# A minibinder interface on a ParB family partition protein

A helical tryptophan stood out in the binding site of the target, a ParB/RepB/Spo0J family partition protein from Actinomycetes. Two helices of an 86-residue, three-helix minibinder met at its ring, and much of the remaining site was rich in arginine. All structures and outcomes described here were computed predictions, not laboratory measurements.

Target sequence: MDHATVLDGALLRIPTRHVHPGPNARGQVGDVSELAVSISAIGQQVPLIVEQIGPDRYQVIDGHRRLSAAKLADLPTVDAVLRRSPGPAERIIRQLAMHAQSRSFDPIAEARALHHLMWDLRLGREQIARLVGKSPAWVRDRIGLLQLTEQEQAEVARGGMPLVAAQSAVRQRRQDRDGVPAPTVRSRSRRHCSTCTCEVA

Starting binder: SIEEFEAFSKKAFWDTLFIEDPEIMALSEEMHRLLAEHSEIAQLIKIDPDMREEFERELAEVMRKAGEVVARYKEALAEWRRRQRQ

This is the structural model for those sequences.
């Protein structure tokens, strides 16, 4: 979305070795000898269109023949326009940020989206927290809800179990598993345990 | 293997979710970073097979680092658990 206007992204000059072909480039590239000669003689006239896929890594969206020709001509750099398309991670982040700015609607759905961002889309916990406007602790506690049983998750989603109680139950179950001594608690901890029914391992 | 490393990293994430030991937290984050790096490089092999040899060297280095992180994580977690039982 940052460079959401079509084709009017920044013009970049990037090392040719950092530019990689798109998914179906093999079927789109034939003999580029004449194009390579032209580029050598008069320079690159049309920039590539690329997407950044990592640090110092770009993938061609348009211009596969020009990339091949530039490599054949041994150009050390190529001109490219950076195009951004919202990917699955960006769409999920925007939804989560909107919910974080307004009333939460389903903390279990949020937990699943955060887990998906982390493990399927490989974003870091601190990165996610910054992007959605929350703390890393908030992300931890939200994802922790997925340690509840499916029935408990359904109760949280329906508003039948208070969120604070659910999060406390998850933390207590993990502490019990790790051998962390339960704090000496007068009545609060027992009342929470009774209320949460959190004796399961 | 990468599959074993991913399974280990996921288990470690859940096992240490509420552990606030700085070293364990850093090791868990490094496991996740290495998984992300591996996934990126593996995708590049599919995208640009002409550079496969270079990318395979990068994957091997990621896996070497993964082994080191896993080894240190096991030690750090065991040390932390011993401290908790005291």
């Amino acid at each position: 979305m940052d460079h959401a206007t079509v084709l009017d992204g920044a013009l970049l000059r990037i090392p040719t070795r950092h530019v990689h072909p798109g998914p179906n480039a093999r079927g789109q590239v034939g003999d580029v000898s004449e194009l390579a000669v032209s580029i050598s003689a008069i320079g690159q006239q049309v920039p590539l269109i690329v997407e950044q896929i990592g640090p110092d890594r770009y993938q061609v969206i348009d211009g596969h023949r020009r990339l091949s020709a530039a490599k054949l001509a041994d150009l050390p750099t190529v001109d490219a326009v950076l195009r951004r398309s919202p990917g699955p991670a960006e769409r999920i982040i925007r939804q989560l940020a909107m919910h974080a700015q307004s009333r939460s609607f389903d903390p279990i759905a949020e937990a699943r989206a955060l887990h998906h961002l982390m493990w399927d889309l490989r974003l870091g916990r601190e990165q996610i927290a910054r992007l959605v406007g929350k703390s890393p602790a908030w992300v931890r506690d939200r994802i922790g809800l997925l340690q509840l049983t499916e029935q408990e998750q359904a109760e949280v989603a329906r508003g039948g179990m208070p969120l604070v109680a659910a999060q406390s139950a998850v933390r207590q179950r993990r502490q019990d598993r790790d051998g962390v001594p339960a704090p000496t608690v007068r009545s609060r901890s027992r009342r929470h345990c009774s209320t949460c029914t959190c004796e399961v391992a | 293997s990468i599959e074993e490393f991913e399974a280990f990293s996921k288990k470690a994430f859940w096992d240490t979710l509420f552990i606030e030991d700085p070293e364990i937290m850093a090791l868990s984050e490094e496991m996740h970073r290495l998984l992300a790096e591996h996934s990126e490089i593996a995708q590049l092999i599919k995208i640009d097979p002409d550079m496969r040899e270079e990318f395979e060297r990068e994957l091997a280095e990621v896996m070497r680092k993964a082994g080191e992180v896993v080894a240190r994580y096991k030690e750090a977690l065991a040390e932390w658990r011993r401290r908790q039982r005291q």

Each mutant was made from the running best and compared with it.

## The first helix and its adjoining loop

The change p.Phe18Tyr added a hydroxyl to a binder loop residue that lay against target Arg140, Val170, Arg171 and Arg174. Following this change, the target was predicted to be bound better than by the starting design, and the mutant became the running best. Tyrosine kept the same partners, while binder Phe13 gained contact with target His115 and binder Glu6 lost its salt bridge to target Arg122. These mixed shifts did not clearly explain the gain.

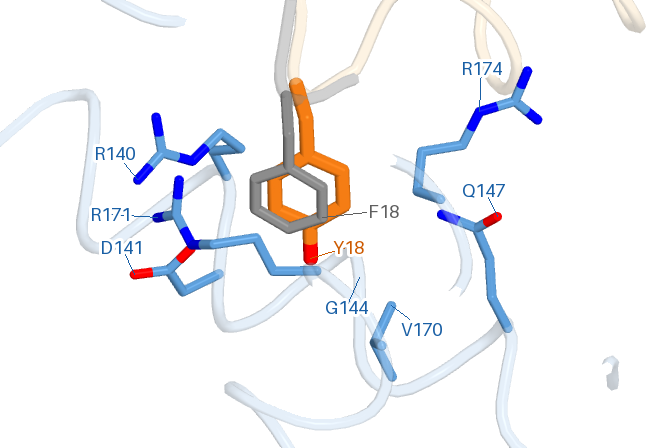
The p.Phe18Tyr site near target Arg140, Val170, Arg171 and Arg174, with the old side chain gray, the new one orange and target residues blue. The close-ups each come from a single predicted structure, whose polar contacts are dashed; a bond that most other predictions lack is treated as absent in the text.

In the same loop, p.Leu17Pro replaced a leucine that touched target Arg140 and Ile143. Predicted binding suffered greatly, and leucine was kept. The mutant could not be placed reliably on the target. Proline restricts the backbone and lacks an amide hydrogen, so it may have distorted the loop besides removing leucine's nonpolar reach.

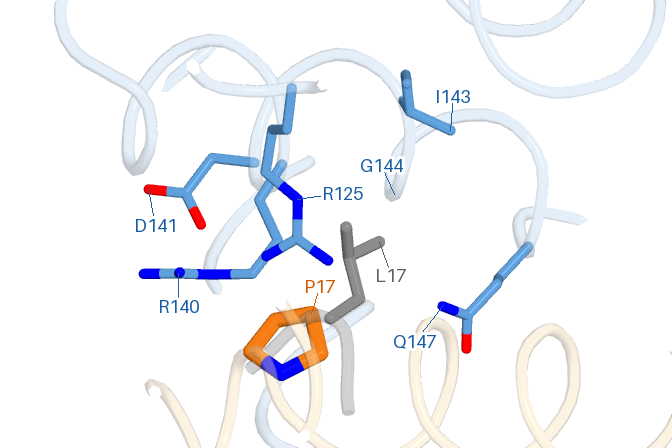
The p.Leu17Pro site with target Arg140 and Ile143.

At the end of the first helix, p.Asp15Ser removed a carboxylate that formed a salt bridge with target Arg174. The computed verdict on binding was a loss, so aspartate stayed. Serine only grazed Arg174, and the bridge from binder Arg81 to target Asp178 also disappeared. A short, neutral side chain probably could not replace the charge pairing.

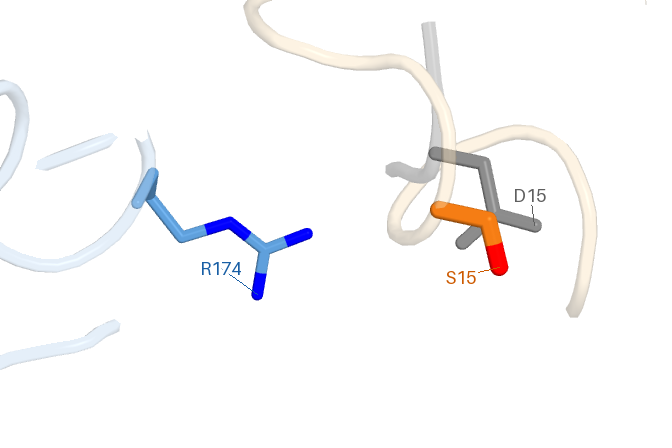
The p.Asp15Ser site with target Arg174.

The change p.Asp15Asn replaced the same partner of target Arg174 with an amide of similar size. According to the structural model, binding decreased sharply, and the mutant was dropped. No dependable bound arrangement emerged. Both neutral replacements pointed to a role for the negative charge, although why asparagine fared worse than serine remained unclear.

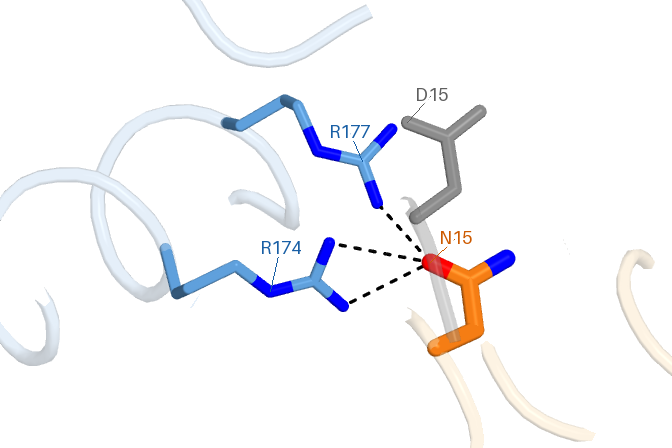
The p.Asp15Asn site with target Arg174 and Arg177.

Earlier in that helix, p.Phe13Lys replaced a ring nestled among target His115, Met118, Trp119 and Ile143. The main finding was a much weaker predicted interaction, and phenylalanine was retained. Of those partners, lysine kept only Trp119, and binder Asp15 lost its salt bridge. A flexible, charged chain was probably a poor fit for this largely nonpolar patch.

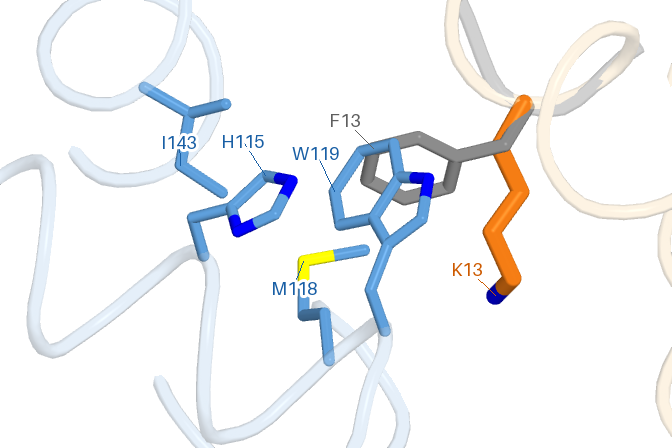
The p.Phe13Lys site with target His115, Met118, Trp119 and Ile143.

## The second helix

The change p.Ser39Asp placed an acid where the binder's serine had no consistent target contact. For predicted binding, it was beneficial, and it was carried forward with Tyr18. Asp39 lay against target Arg122 and formed a salt bridge with it, while binder Glu6 regained its own bridge to that arginine. The added charge pairing was the likely source of the gain.

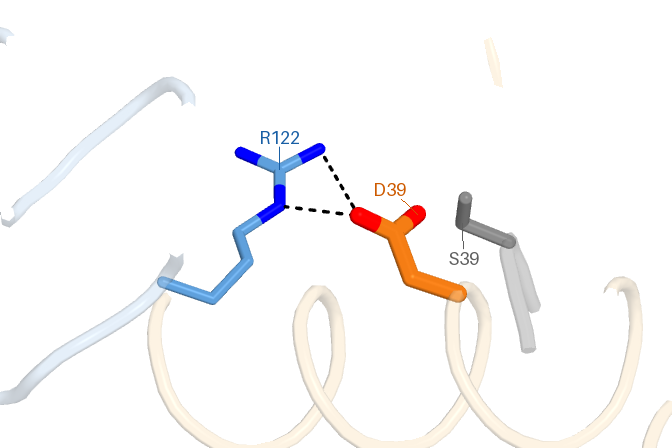
The p.Ser39Asp site with target Arg122.

The change p.Glu29Lys reversed the charge of a residue that, in the running best, sat near the similarly negative target Glu126. After the reversal, the target was expected to be bound about as well as before, and glutamate stayed. Lysine formed a salt bridge with Glu126, while binder Ile47 lost contact with target Pro21. The new pair may have earned little because water competes for charged groups.

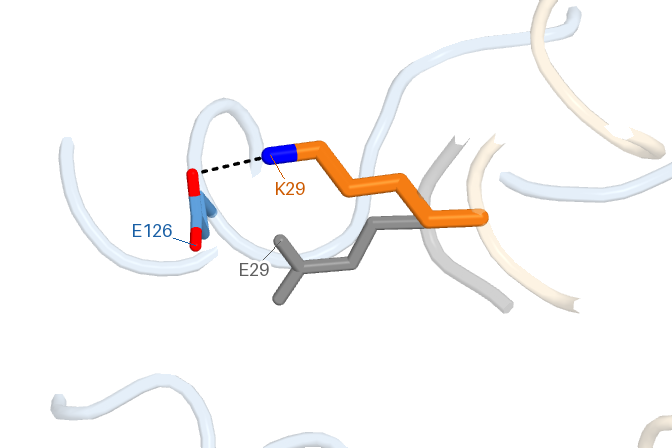
The p.Glu29Lys site with target Glu126.

Further along, p.Leu44Ile moved the branch point of a side chain resting on target His20 and Arg57. Modelled binding was essentially unaffected, and leucine remained. Isoleucine kept only His20, and binder Asp48 lost its polar links to target His20 and Lys71. Those interactions apparently contributed little.

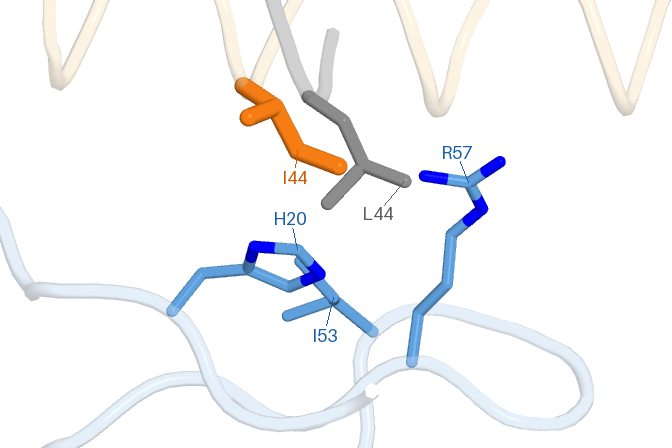
The p.Leu44Ile site with target His20, Ile53 and Arg57.

## The N-terminal segment, third helix and tail

Back in the first helix, p.Phe13Gln put a neutral amide in place of the ring contacting target Met118, Trp119 and Ile143. The prediction for binding was a large loss, and phenylalanine again stayed. Like lysine, glutamine touched only Trp119. Since charged and neutral replacements both fared badly, the missing hydrophobic ring was a likelier cause than charge alone.

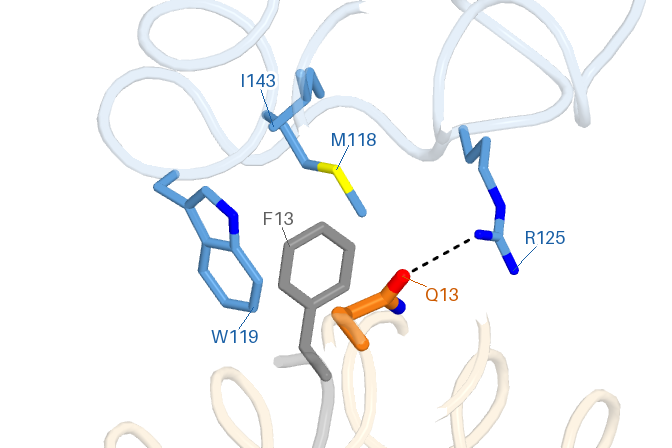
The p.Phe13Gln site with target Met118, Trp119 and Ile143.

At the binder's C terminus, p.Gln86Leu replaced a residue with no lasting target contact. In the structural model, binding stayed about the same, and the change was not adopted. Leucine found no stable partner either, so its hydrophobic surface presumably went unused.

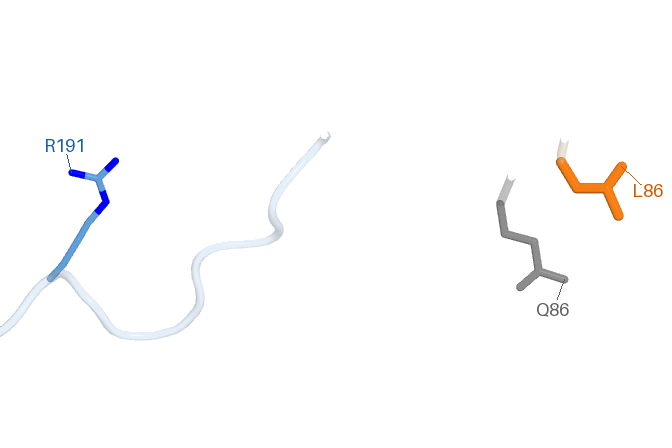
The p.Gln86Leu site with target Arg191.

The change p.Glu6Lys reversed a first-helix charge that had paired with target Arg122. The key result was a weaker predicted interaction, so glutamate was kept. Lysine lost the bridge and merely brushed target Trp119. Exchanging attraction for possible repulsion near the arginine plausibly accounted for the decline.

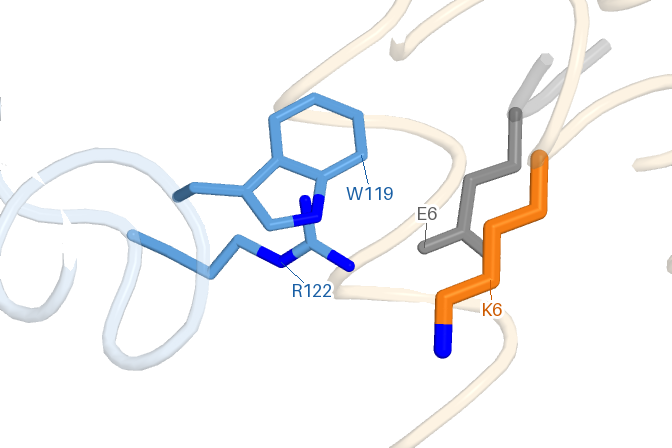
The p.Glu6Lys site with target Trp119 and Arg122.

The change p.Tyr18Phe restored the original loop residue where tyrosine now touched target Arg140, Val170 and Arg171. For computed binding, it was of little consequence, and tyrosine remained. Phenylalanine held those contacts and added target Arg174. The hydroxyl's earlier advantage was thus not reproduced with binder Asp39 present, which suggested that it was uncertain or depended on context.

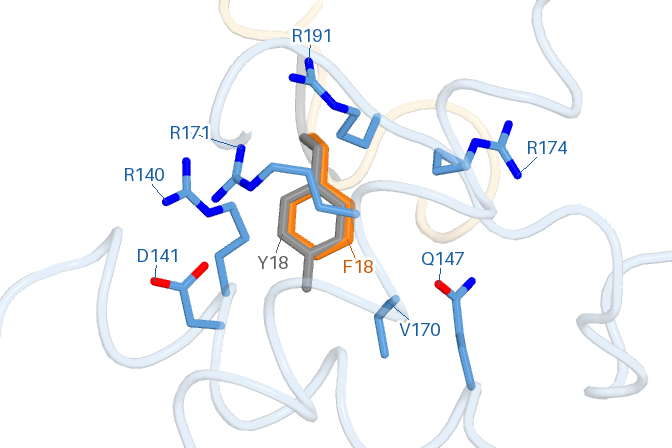
The p.Tyr18Phe site with target Arg140, Val170, Arg171 and Arg174.

In the third helix, p.Phe55Leu shrank a side chain that leaned on target His20. With this change, the target was predicted to be held about as well as by the running best, which was retained. Leucine still reached His20, so this contact did not appear to need an aromatic ring.

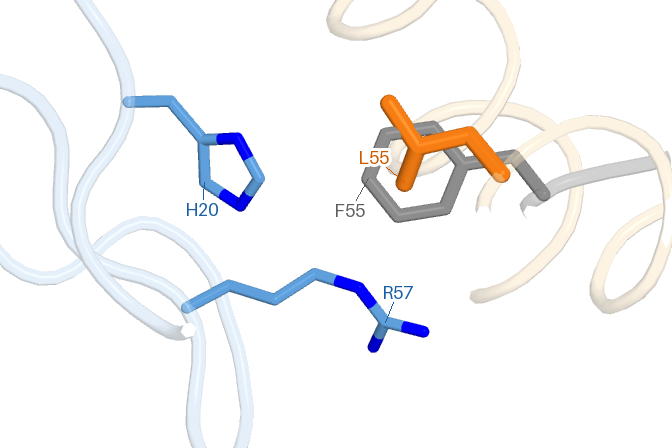
The p.Phe55Leu site with target His20 and Arg57.

The change p.Gln86Lys put a positive side chain at the binder's last position, where glutamine had no regular partner. Expected binding was largely unaffected, and glutamine stayed. Lysine also made no persistent contact, consistent with a tail lying outside the working interface.

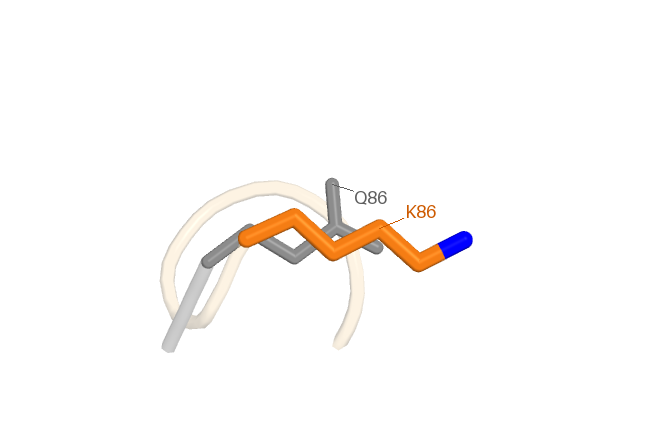
The p.Gln86Lys site, with the old binder laid onto the new pose and no target residue near enough to draw.

## Contacts around target His115 and Arg122

The change p.Trp14Tyr altered a first-helix aromatic residue that lay against target His115, Ile143 and Gln147. The computed verdict on binding was a gain, and the mutant became the running best. Tyrosine preserved those contacts and added a hydrogen bond to His115, although binder Tyr18 lost touch with target Val170. The smaller ring probably suited this partly polar surface by combining packing with a well-placed hydroxyl.

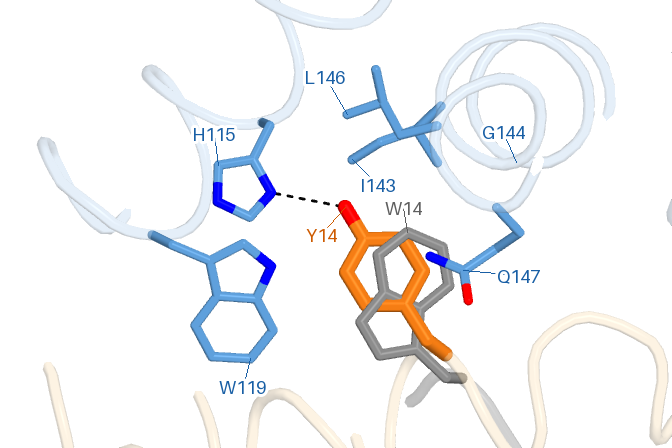
The p.Trp14Tyr site with target His115, Ile143 and Gln147.

In the second helix, p.Ala36Gln lengthened a small side chain touching target Arg122. For predicted binding, it was harmful, and alanine was kept. Glutamine maintained the contact and added a hydrogen bond to the backbone of Arg122. However, binder Tyr14 lost its hydrogen bond and packing with target His115, and binder Tyr18 parted from target Arg140. The extra bulk may have shifted the binder, gaining a local bond at the cost of more distant contacts.

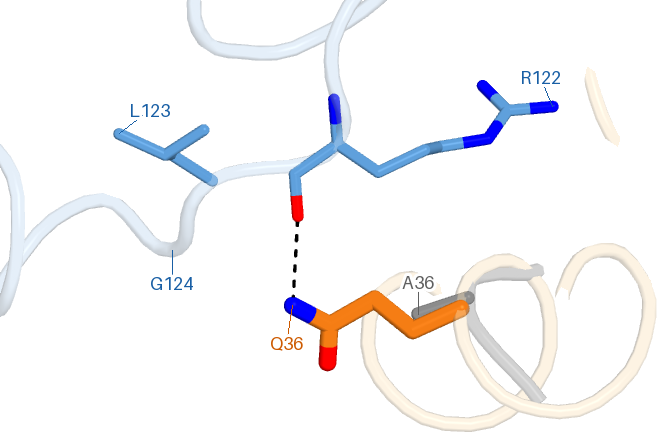
The p.Ala36Gln site with target Arg122, Leu123 and Gly124, with the old binder laid onto the new pose.

## The whole interface

The best design overall carried p.Trp14Tyr + p.Phe18Tyr + p.Ser39Asp. It was predicted to bind far better than the starting design, and its interface was modelled with confidence.

Final binder: SIEEFEAFSKKAFYDTLYIEDPEIMALSEEMHRLLAEHDEIAQLIKIDPDMREEFERELAEVMRKAGEVVARYKEALAEWRRRQRQ

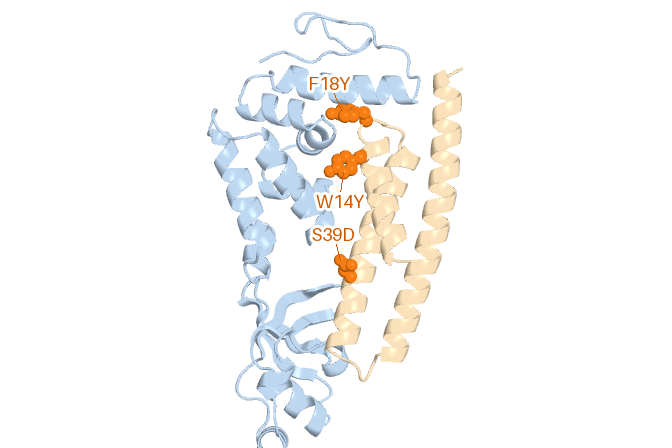
The final complex, with the target pale blue, the binder pale orange and the side chains that differ from the start as orange spheres.

The predictions favored an interface carried by the binder's first helix and adjoining loop. Position 13 was best served by a hydrophobic ring against target Met118, Trp119 and Ile143, and position 14 by a tyrosine able to hydrogen-bond to target His115. In the loop, leucine at 17 and either tyrosine or phenylalanine at 18 suited the surface around target Arg140. Aspartate was preferred at 15, although its link to target Arg174 in the final model was a backbone hydrogen bond instead of a salt bridge.

Around target Arg122, the predictions favored acids at binder positions 6 and 39 and a small residue at 36. They disfavored polar replacements at 13, neutral ones at 15, proline at 17, lysine at 6 and glutamine at 36. The changes tried at binder positions 29, 44, 55 and 86 made little difference. A new salt bridge or hydrogen bond did not by itself ensure better predicted binding, and appeared most useful when the aromatic contacts stayed largely intact.